Biochemist: The target is an HTH MarR-type domain-containing protein: MAGARSKMQEDVRFQILRLLEDNPEMSQRDLAREVGISTGSANYVLKALIEKGFVKLGNFRAAQDKRRYAYVLTPRGAAEKAEITKRFLARKVAEYEALKAEIAQLRGEIDDGDMRPAAKRR

The starting binder is a nanobody: QLQLVESGGGLVQAGGSLRLSCTASGSGGDMGWFRQGPGKEREFVAVIRGYSGKSYYVDSVKGRFTISRDNAKNTLYLQMNSLKSEDTAVYYCAAPPRAFGPFEYWGKGTRVTVSS

Here is the predicted structure of the unmutated complex.
């Protein structure tokens, strides 16, 4: 089982880890909005990240009579995010190279077509 | 749709400074500056992260350019110091449609010319 589903699941994990790295105080609703998924899906992924030890609920800041809680990447979560980032970058580079090659081909077809005097008639 | 409007470009002597501005109607997601020099492809200059404010720069501008944001004014800035002729370009403000992702929204650009 590989392909689009596996890449999509990894992309969502990557996006949530990246958002939390930038802002640990994001709510599940905020995460869902920024990733473009349902709040239920964001909750499911976040719970899975916590279960795997990549994210923990921690004190972001303590006040005298209240506590602030945040979704904080653990050292293991930061390492996992780094590995996912490498794979995400590699995929994006491959997509870029594929597009670059297609553009080069189309430019060549235009140049050859402009210079082909009439091997074919209409 | 998110609208981005750049200003502050102009003609400046090498070694001089300029401050570019970009007004945005939108959330506090990632924002960046890109530039396209004569006969060159558009290139990354700098980005600022939406919440933390952490900044990243292309090597050629490190120590000379500073990206910053004023959230109260919804304005992104690029302070450009010690300008060089190779900094001559049209500078574009850009942002993703959400907090992060591909830069899909672009301003029309503001021209910076650095004369030797």
């Amino acid at each position: 089982m590989a392909g689009a589903r596996s890449k999509m699941q990894e992309d969502v994990r990557f996006q949530i880890l990246r958002l939390l790295e930038d802002n640990p105080e994001m709510s599940q609703r905020d995460l869902a909005r920024e990733v473009g998924i349902s709040t239920g899906s964001a909750n499911y992924v976040l719970k899975a990240l916590i279960e795997k030890g990549f994210v923990k609920l921690g004190n972001f800041r303590a006040a005298q009579d209240k506590r602030r809680y945040a979704y904080v990447l653990t050292p293991r979560g930061a390492a996992e995010k780094a590995e996912i980032t490498k794979r995400f970058l590699a995929r994006k580079v491959a997509e870029y190279e594929a597009l670059k090659a297609e553009i080069a081909q189309l430019r060549g077809e235009i140049d050859d077509g402009d210079m082909r005097p009439a091997a074919k008639r209409r | 749709q998110l609208q981005l409007v750049e200003s502050g470009g102009g003609l400046v002597q090498a070694g001089g400074s300029l401050r570019l501005s970009c007004t945005a109607s939108g959330s506090g997601g990632d924002m960046g500056w890109f530039r396209q020099g004569p006969g060159k492809e558009r290139e990354f200059v700098a980005v600022i992260r939406g919440y933390s404010g952490k900044s990243y720069y292309v090597d050629s501008v490190k120590g000379r350019f500073t990206i910053s944001r004023d959230n109260a004014k919804n304005t992104l800035y690029l302070q450009m110091n010690s300008l060089k002729s190779e900094d001559t370009a049209v500078y574009y403000c850009a942002a993703p449609p959400r907090a992060f992702g591909p830069f899909e929204y672009w301003g029309k650009g503001t021209r910076v010319t650095v004369s030797s």

Where do they meet?

Structural biologist: The site spans target Q15, R18, L19, D22, R33, E34 and V35 in helices, and N23, M26 and G36 in loops. Numbering runs sequentially along each chain, not by an antibody scheme. All structures and binding effects here come from prediction, not laboratory measurement. Each candidate mutates the binder and is compared with the parent sequence, the best design so far.

Biochemist: Were the binder to carry R49Q+S52G+F100K, how would it fare?

Structural biologist: R49 rests against target D22 near R18, S52 hydrogen-bonds to target D22, and F100 covers target Q15 and L19. Likely far worse, with no reliable binding arrangement. Losing the serine hydroxyl and putting charge beside a leucine may both hurt.

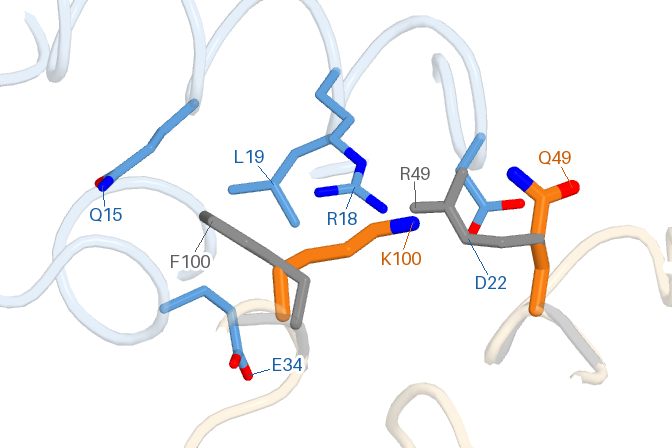
R49Q+F100K overlaid on the parent's pose near target Q15, L19 and D22, with old side chains gray, new ones orange and target residues blue. Here and below, any dashes link polar atoms that lie close in one sampled model; the discussion ignores those that don't recur across predictions.

Biochemist: What is the expected outcome of D30E+G50R+Y51F?

Structural biologist: Binder D30 sits near the similarly negative target D22, which G50 grazes. Y51 contacts target D22 and N23, with a backbone hydrogen bond to D22. Binding is likely improved, and this becomes the parent sequence. E30 brushes target R18, R50 grazes target D22, and F51 keeps the tyrosine's contacts. Eased repulsion may contribute, though no mutation is isolated.

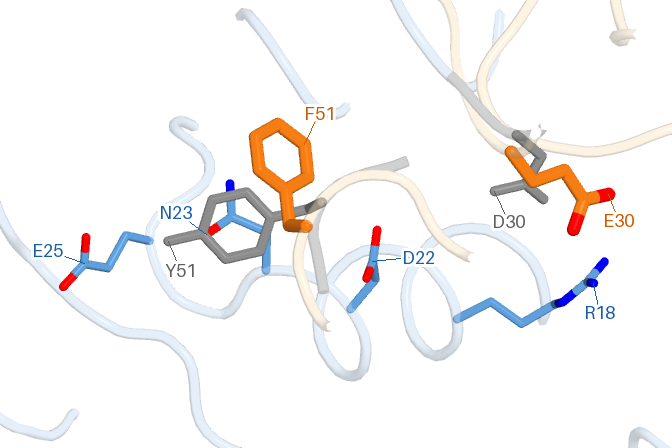
D30E+Y51F near target R18, D22 and N23.

Biochemist: Is S52D+R98E+F100R a help, a hindrance or neither?

Structural biologist: S52 hydrogen-bonds to target D22, R98 to the backbone of target R33, and F100 lies against target R18 and L19. A large predicted hindrance, leaving no dependable pose. Each new charge could meet a like one, at target D22, E34 and R18 respectively.

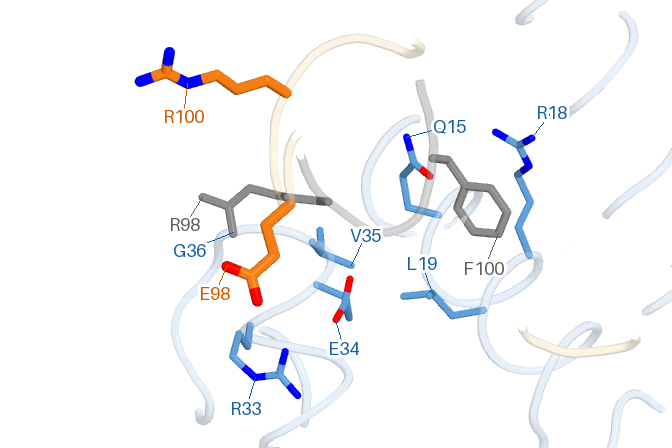
R98E+F100R overlaid on the parent's pose near target R18, L19, R33 and E34.

Biochemist: How would S52H+A99Y+F100D fare?

Structural biologist: S52 holds target D22, and A99 and F100 share target L19, with A99 also making a backbone hydrogen bond to target E34. Likely far worse, and the binder cannot be placed with confidence. Larger residues may crowd positions 52 and 99, while aspartate offers little nonpolar surface.

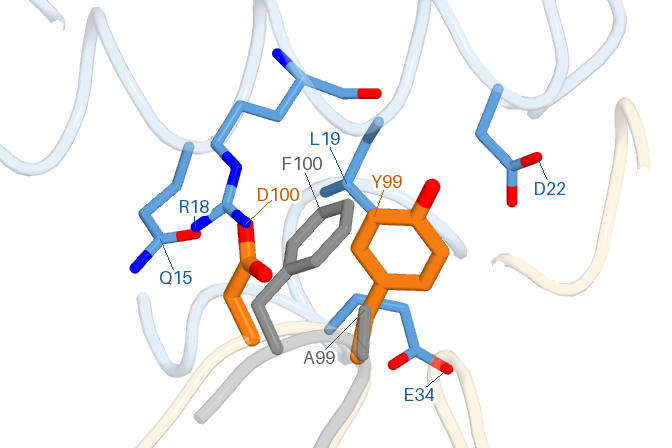
A99Y+F100D overlaid on the parent's pose near target R18, L19 and E34.

Biochemist: What should I expect from R50K+S55T+R98G?

Structural biologist: R50 skims target D22, S55 has no steady partner, and R98 engages target R33 and E34. Binding is likely greatly impaired. K50 and T55 behave like their predecessors, but G98 loses steady contact, and A99's backbone bond to target E34 disappears. That suggests the arginine braces its loop, although three residues change together.

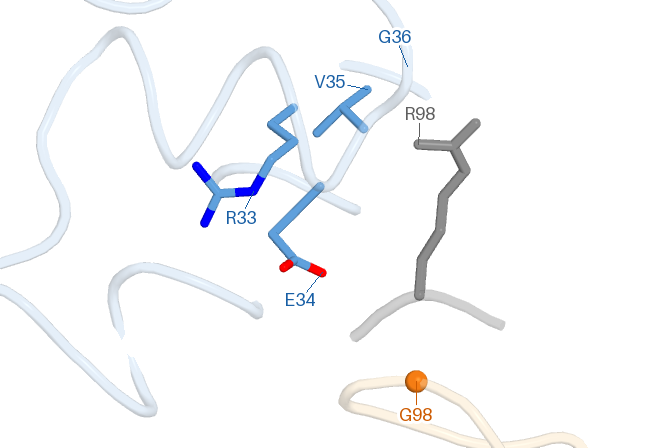
R98G near target R33, E34, V35 and G36.

Biochemist: Your verdict on R50L+R98Y+F100Y?

Structural biologist: R50 grazes target D22, R98 bonds to target R33's backbone, and F100 covers target R18 and L19. A major predicted hindrance, with no trustworthy pose. Tyrosine may fail to reproduce arginine's hydrogen bond at 98, and its hydroxyl may suit the leucine contact poorly at 100.

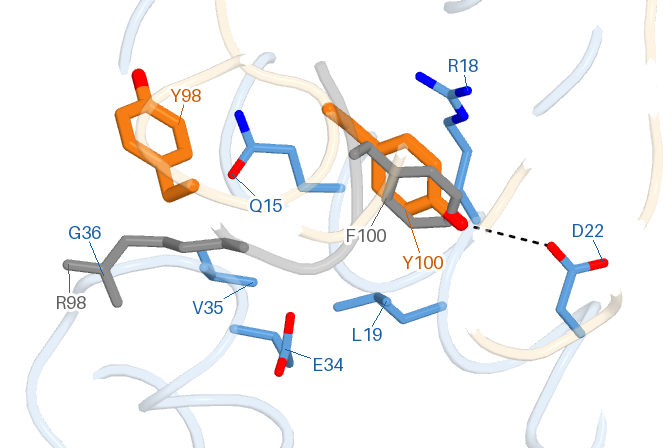
R98Y+F100Y near target R18, L19 and E34.

Biochemist: How would a binder with R49N+R50Y+F100Y compare?

Structural biologist: R49 leans on target D22, R50 just reaches it, and F100 meets target R18 and L19. Likely much worse, with its placement uncertain. F100Y again accompanies a loss, but shortening residue 49 could matter as much.

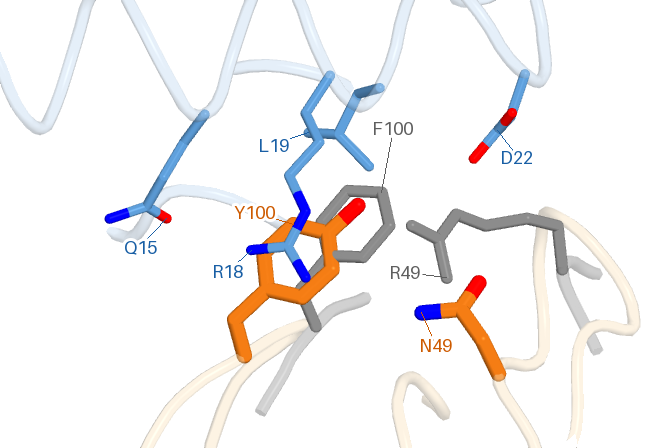
R49N+F100Y near target R18, L19 and D22.

Biochemist: What is the forecast for G29Y+E30D+F51Y?

Structural biologist: G29 has no steady contact, E30 brushes target R18, and F51 sits against target D22 and N23. Binding is likely improved, making this the parent sequence, with R50 retained. Y29 nestles against target L19, D22, M26 and E34 and hydrogen-bonds to D22, while binder D30 and Y51 keep their predecessors' contacts. The added ring plausibly explains the gain by covering exposed leucine and methionine, though it isn't tested alone. Binder R50 also now forms a salt bridge with target E34.

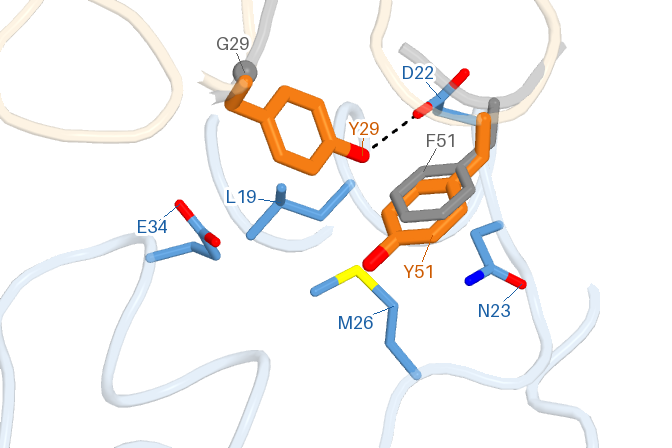
G29Y+F51Y near target L19, D22, N23, M26 and E34.

Biochemist: Does R49E+G53Y+R98H help, hinder or do neither?

Structural biologist: R49 contacts target D22 near R18, G53 skims that aspartate, and R98 engages target R33, E34 and G36. It is predicted to hinder greatly, and no convincing pose emerges. Glutamate may trade repulsion from target R18 for repulsion from D22, while histidine lacks arginine's reach.

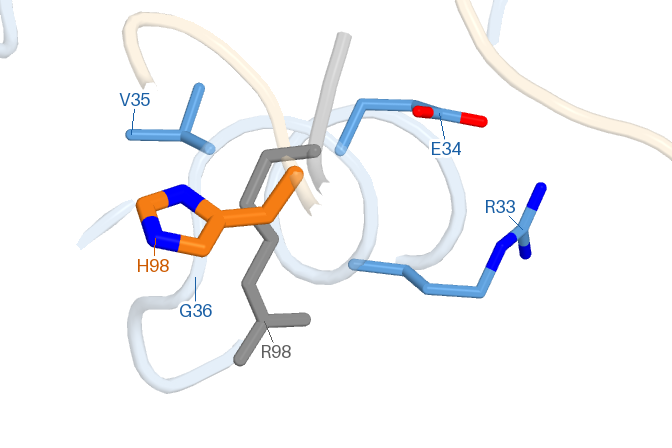
R98H overlaid on the parent's pose near target R33, E34 and G36.

Biochemist: Were it to carry R49K+Y51F+A99P, how would it do?

Structural biologist: R49 and Y51 rest on target D22, and A99 pairs backbone to backbone with target E34. Likely far worse, without a reliable pose. Proline is a reasonable suspect, since it lacks an amide hydrogen and restricts the backbone, whereas F51 appears in an earlier improved candidate.

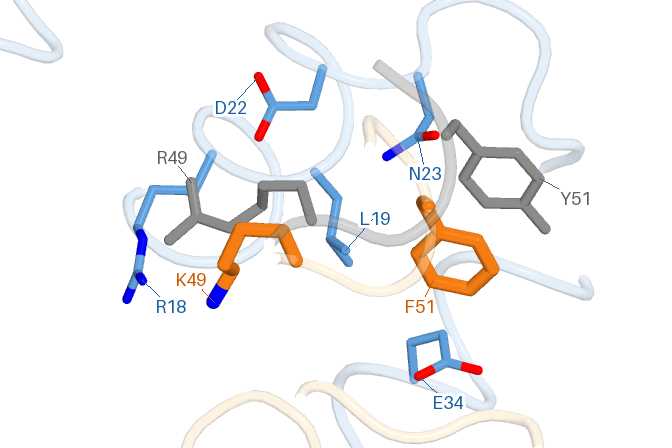
R49K+Y51F near target R18, D22 and N23.

Biochemist: Give me the expected outcome of R49H+S52N+R98H.

Structural biologist: R49 and S52 meet target D22, while R98 bonds to target R33's backbone. Binding is likely severely impaired, with the pose unresolved. All three replacements can hydrogen-bond, so length and geometry may matter more than polarity alone.

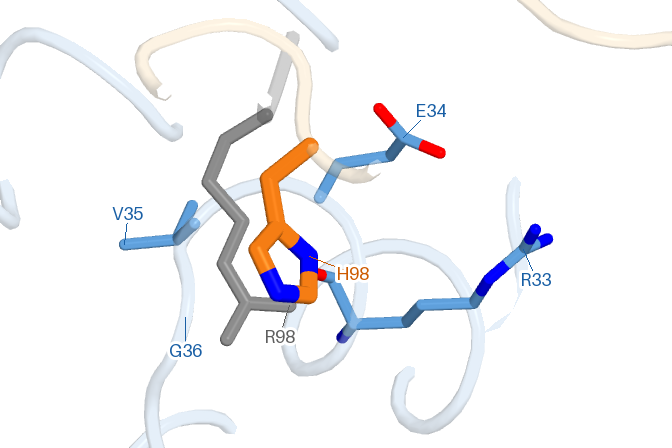
R98H near target R33, E34 and G36.

Biochemist: And Y29G+Y51F+R98N: help, hindrance or neither?

Structural biologist: Y29 spans target L19, D22, M26 and E34, Y51 meets target D22 and N23, and R98 reaches target R33. A large predicted hindrance, with no secure placement. Removing the ring at 29 and shortening residue 98 probably weakens two contact patches at once.

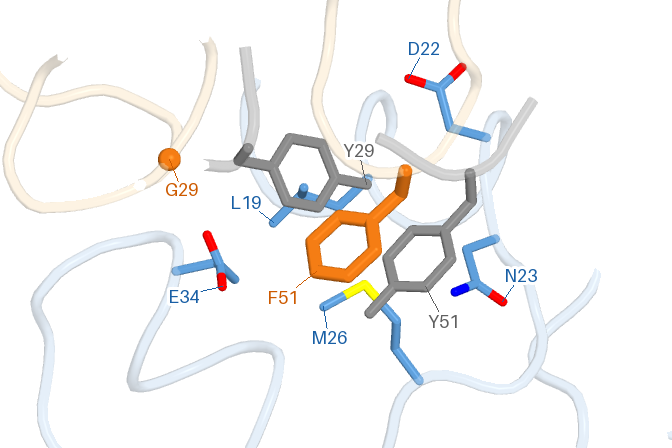
Y29G+Y51F near target L19, D22, N23 and M26.

Biochemist: How would Y51K+G53N+A99K fare against the parent sequence?

Structural biologist: Y51 lies on target D22 and N23, G53 grazes target D22, and A99 adjoins target E34. Likely far worse, and no dependable arrangement appears. Lysines look attractive near acidic residues, but their charge may not make up for the fit of a flat ring and a small methyl group.

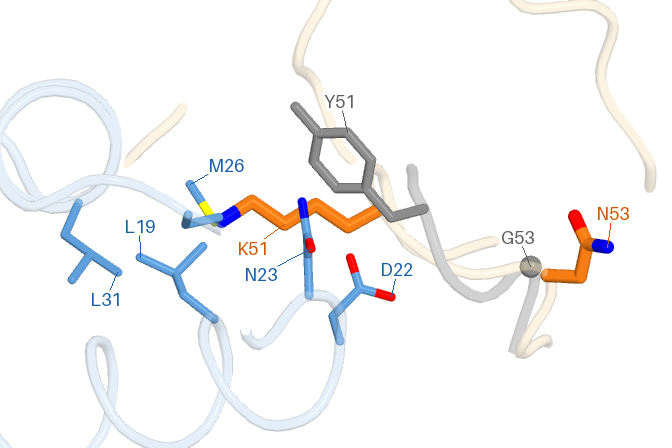
Y51K+G53N overlaid on the parent's pose near target D22, N23 and M26.

Biochemist: What is predicted for Y51W+R98Q+F100W?

Structural biologist: Y51 contacts target D22 and N23, R98 holds target R33's backbone, and F100 covers target Q15, R18 and L19. Binding is likely greatly impaired, with no credible pose. The tryptophans may be too bulky, and glutamine gives up positive charge beside target E34.

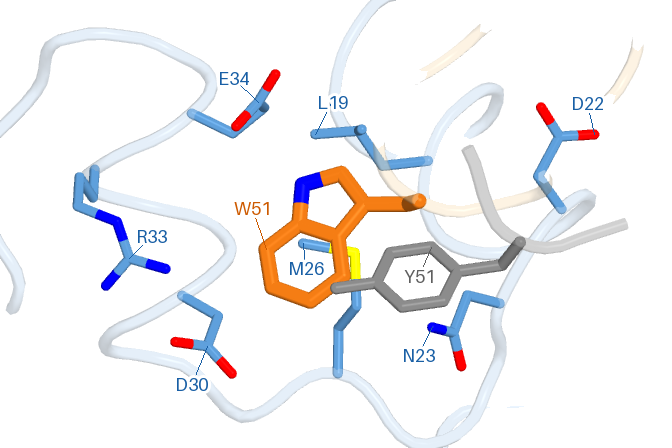
Y51W near target D22, N23 and M26.

Biochemist: What is your verdict on Y29E+S52T+R98N?

Structural biologist: Y29 and S52 both hydrogen-bond to target D22, and R98 to target R33. A strong hindrance is expected, and the binder's position is unclear. Glutamate would bring negative charge near target D22 and E34, and threonine's extra methyl might disturb the hydroxyl's placement.

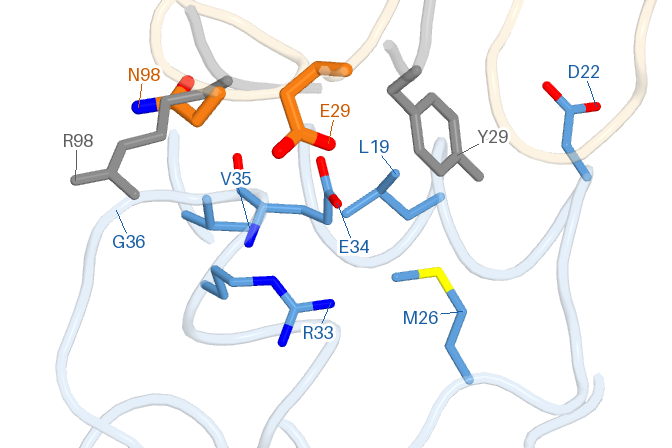
Y29E+R98N near target D22, M26, R33 and E34.

Biochemist: Suppose it carries Y29H+R50K+R98K. How does it compare?

Structural biologist: Y29 covers target L19 and M26, R50 pairs with target E34, and R98 bonds to target R33. Likely far worse. H29 and K98 only brush target E34, K50 grazes target D22, and A99 loses its backbone bond. Binder R49 gains a salt bridge to target D22, but binder D30 also approaches that like charge. Keeping positive charge at 50 and 98 is apparently insufficient here.

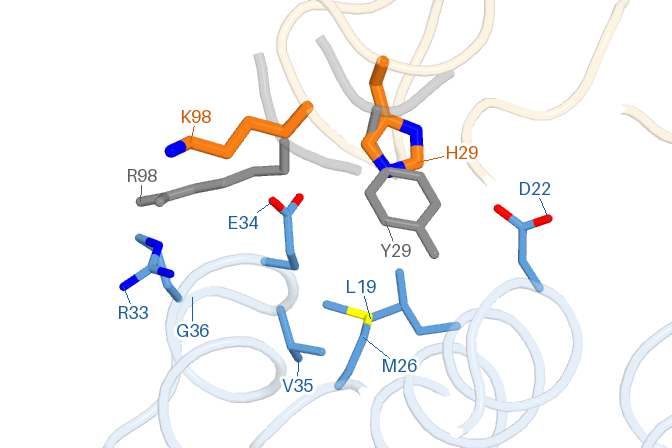
Y29H+R98K near target L19, M26, R33 and E34.

Biochemist: What outcome is expected for Y29W+R49F+R98E?

Structural biologist: Y29 and R49 share target D22, while R98 lies against target E34 and G36. Binding is likely heavily impaired, with no reliable pose. Tryptophan lacks tyrosine's hydroxyl, and E98 may repel target E34.

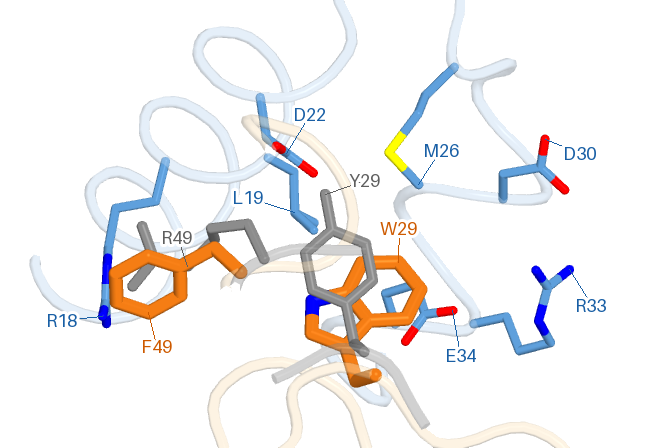
Y29W+R49F overlaid on the parent's pose near target R18, L19, D22 and M26.

Biochemist: Which candidate ranks best overall?

Structural biologist: The one produced by G29Y+E30D+F51Y: QLQLVESGGGLVQAGGSLRLSCTASGSGYDMGWFRQGPGKEREFVAVIRRYSGKSYYVDSVKGRFTISRDNAKNTLYLQMNSLKSEDTAVYYCAAPPRAFGPFEYWGKGTRVTVSS

It differs from the start only by G29Y+G50R, since positions 30 and 51 return to their starting residues. Its predicted binding is far better than the start's, and the modelled interface is moderately confident.

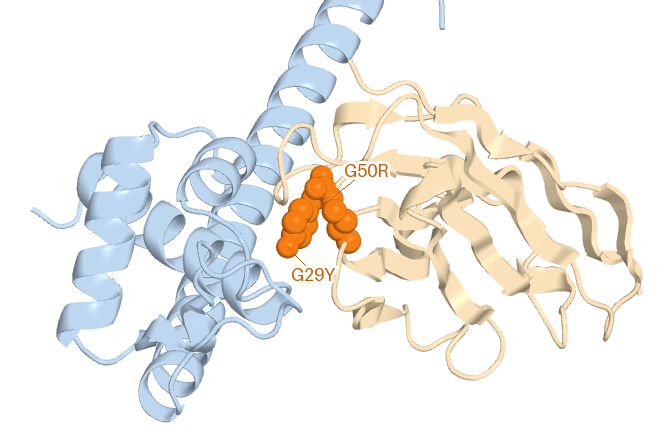
The whole final complex, with the target pale blue, the binder pale orange and the G29Y+G50R side chains as orange spheres.

Biochemist: So what does this target want from a binder?

Structural biologist: The predictions favor hydrogen bonds around target D22 and E34, with aromatic cover over target L19 and M26. On the binder, that means tyrosine at 29 for both packing and a hydrogen bond, tyrosine or phenylalanine at 51, a small hydroxyl-bearing serine at 52, and phenylalanine at 100. Arginine at 98 reaches target R33's backbone, beside a small alanine at 99 that bonds to target E34's backbone. Arginines at 49 and 50 meet target D22 and E34 respectively, despite the target's own arginines nearby.

The predictions disfavor candidates with charge at 100, acids at 29, 49, 52 or 98, or bulk or proline at 99. Every candidate replacing binder R49, S52, R98, A99 or F100 ranks far worse, even with similar side chains. Those mutations always come in combination, so each position's individual weight remains an inference.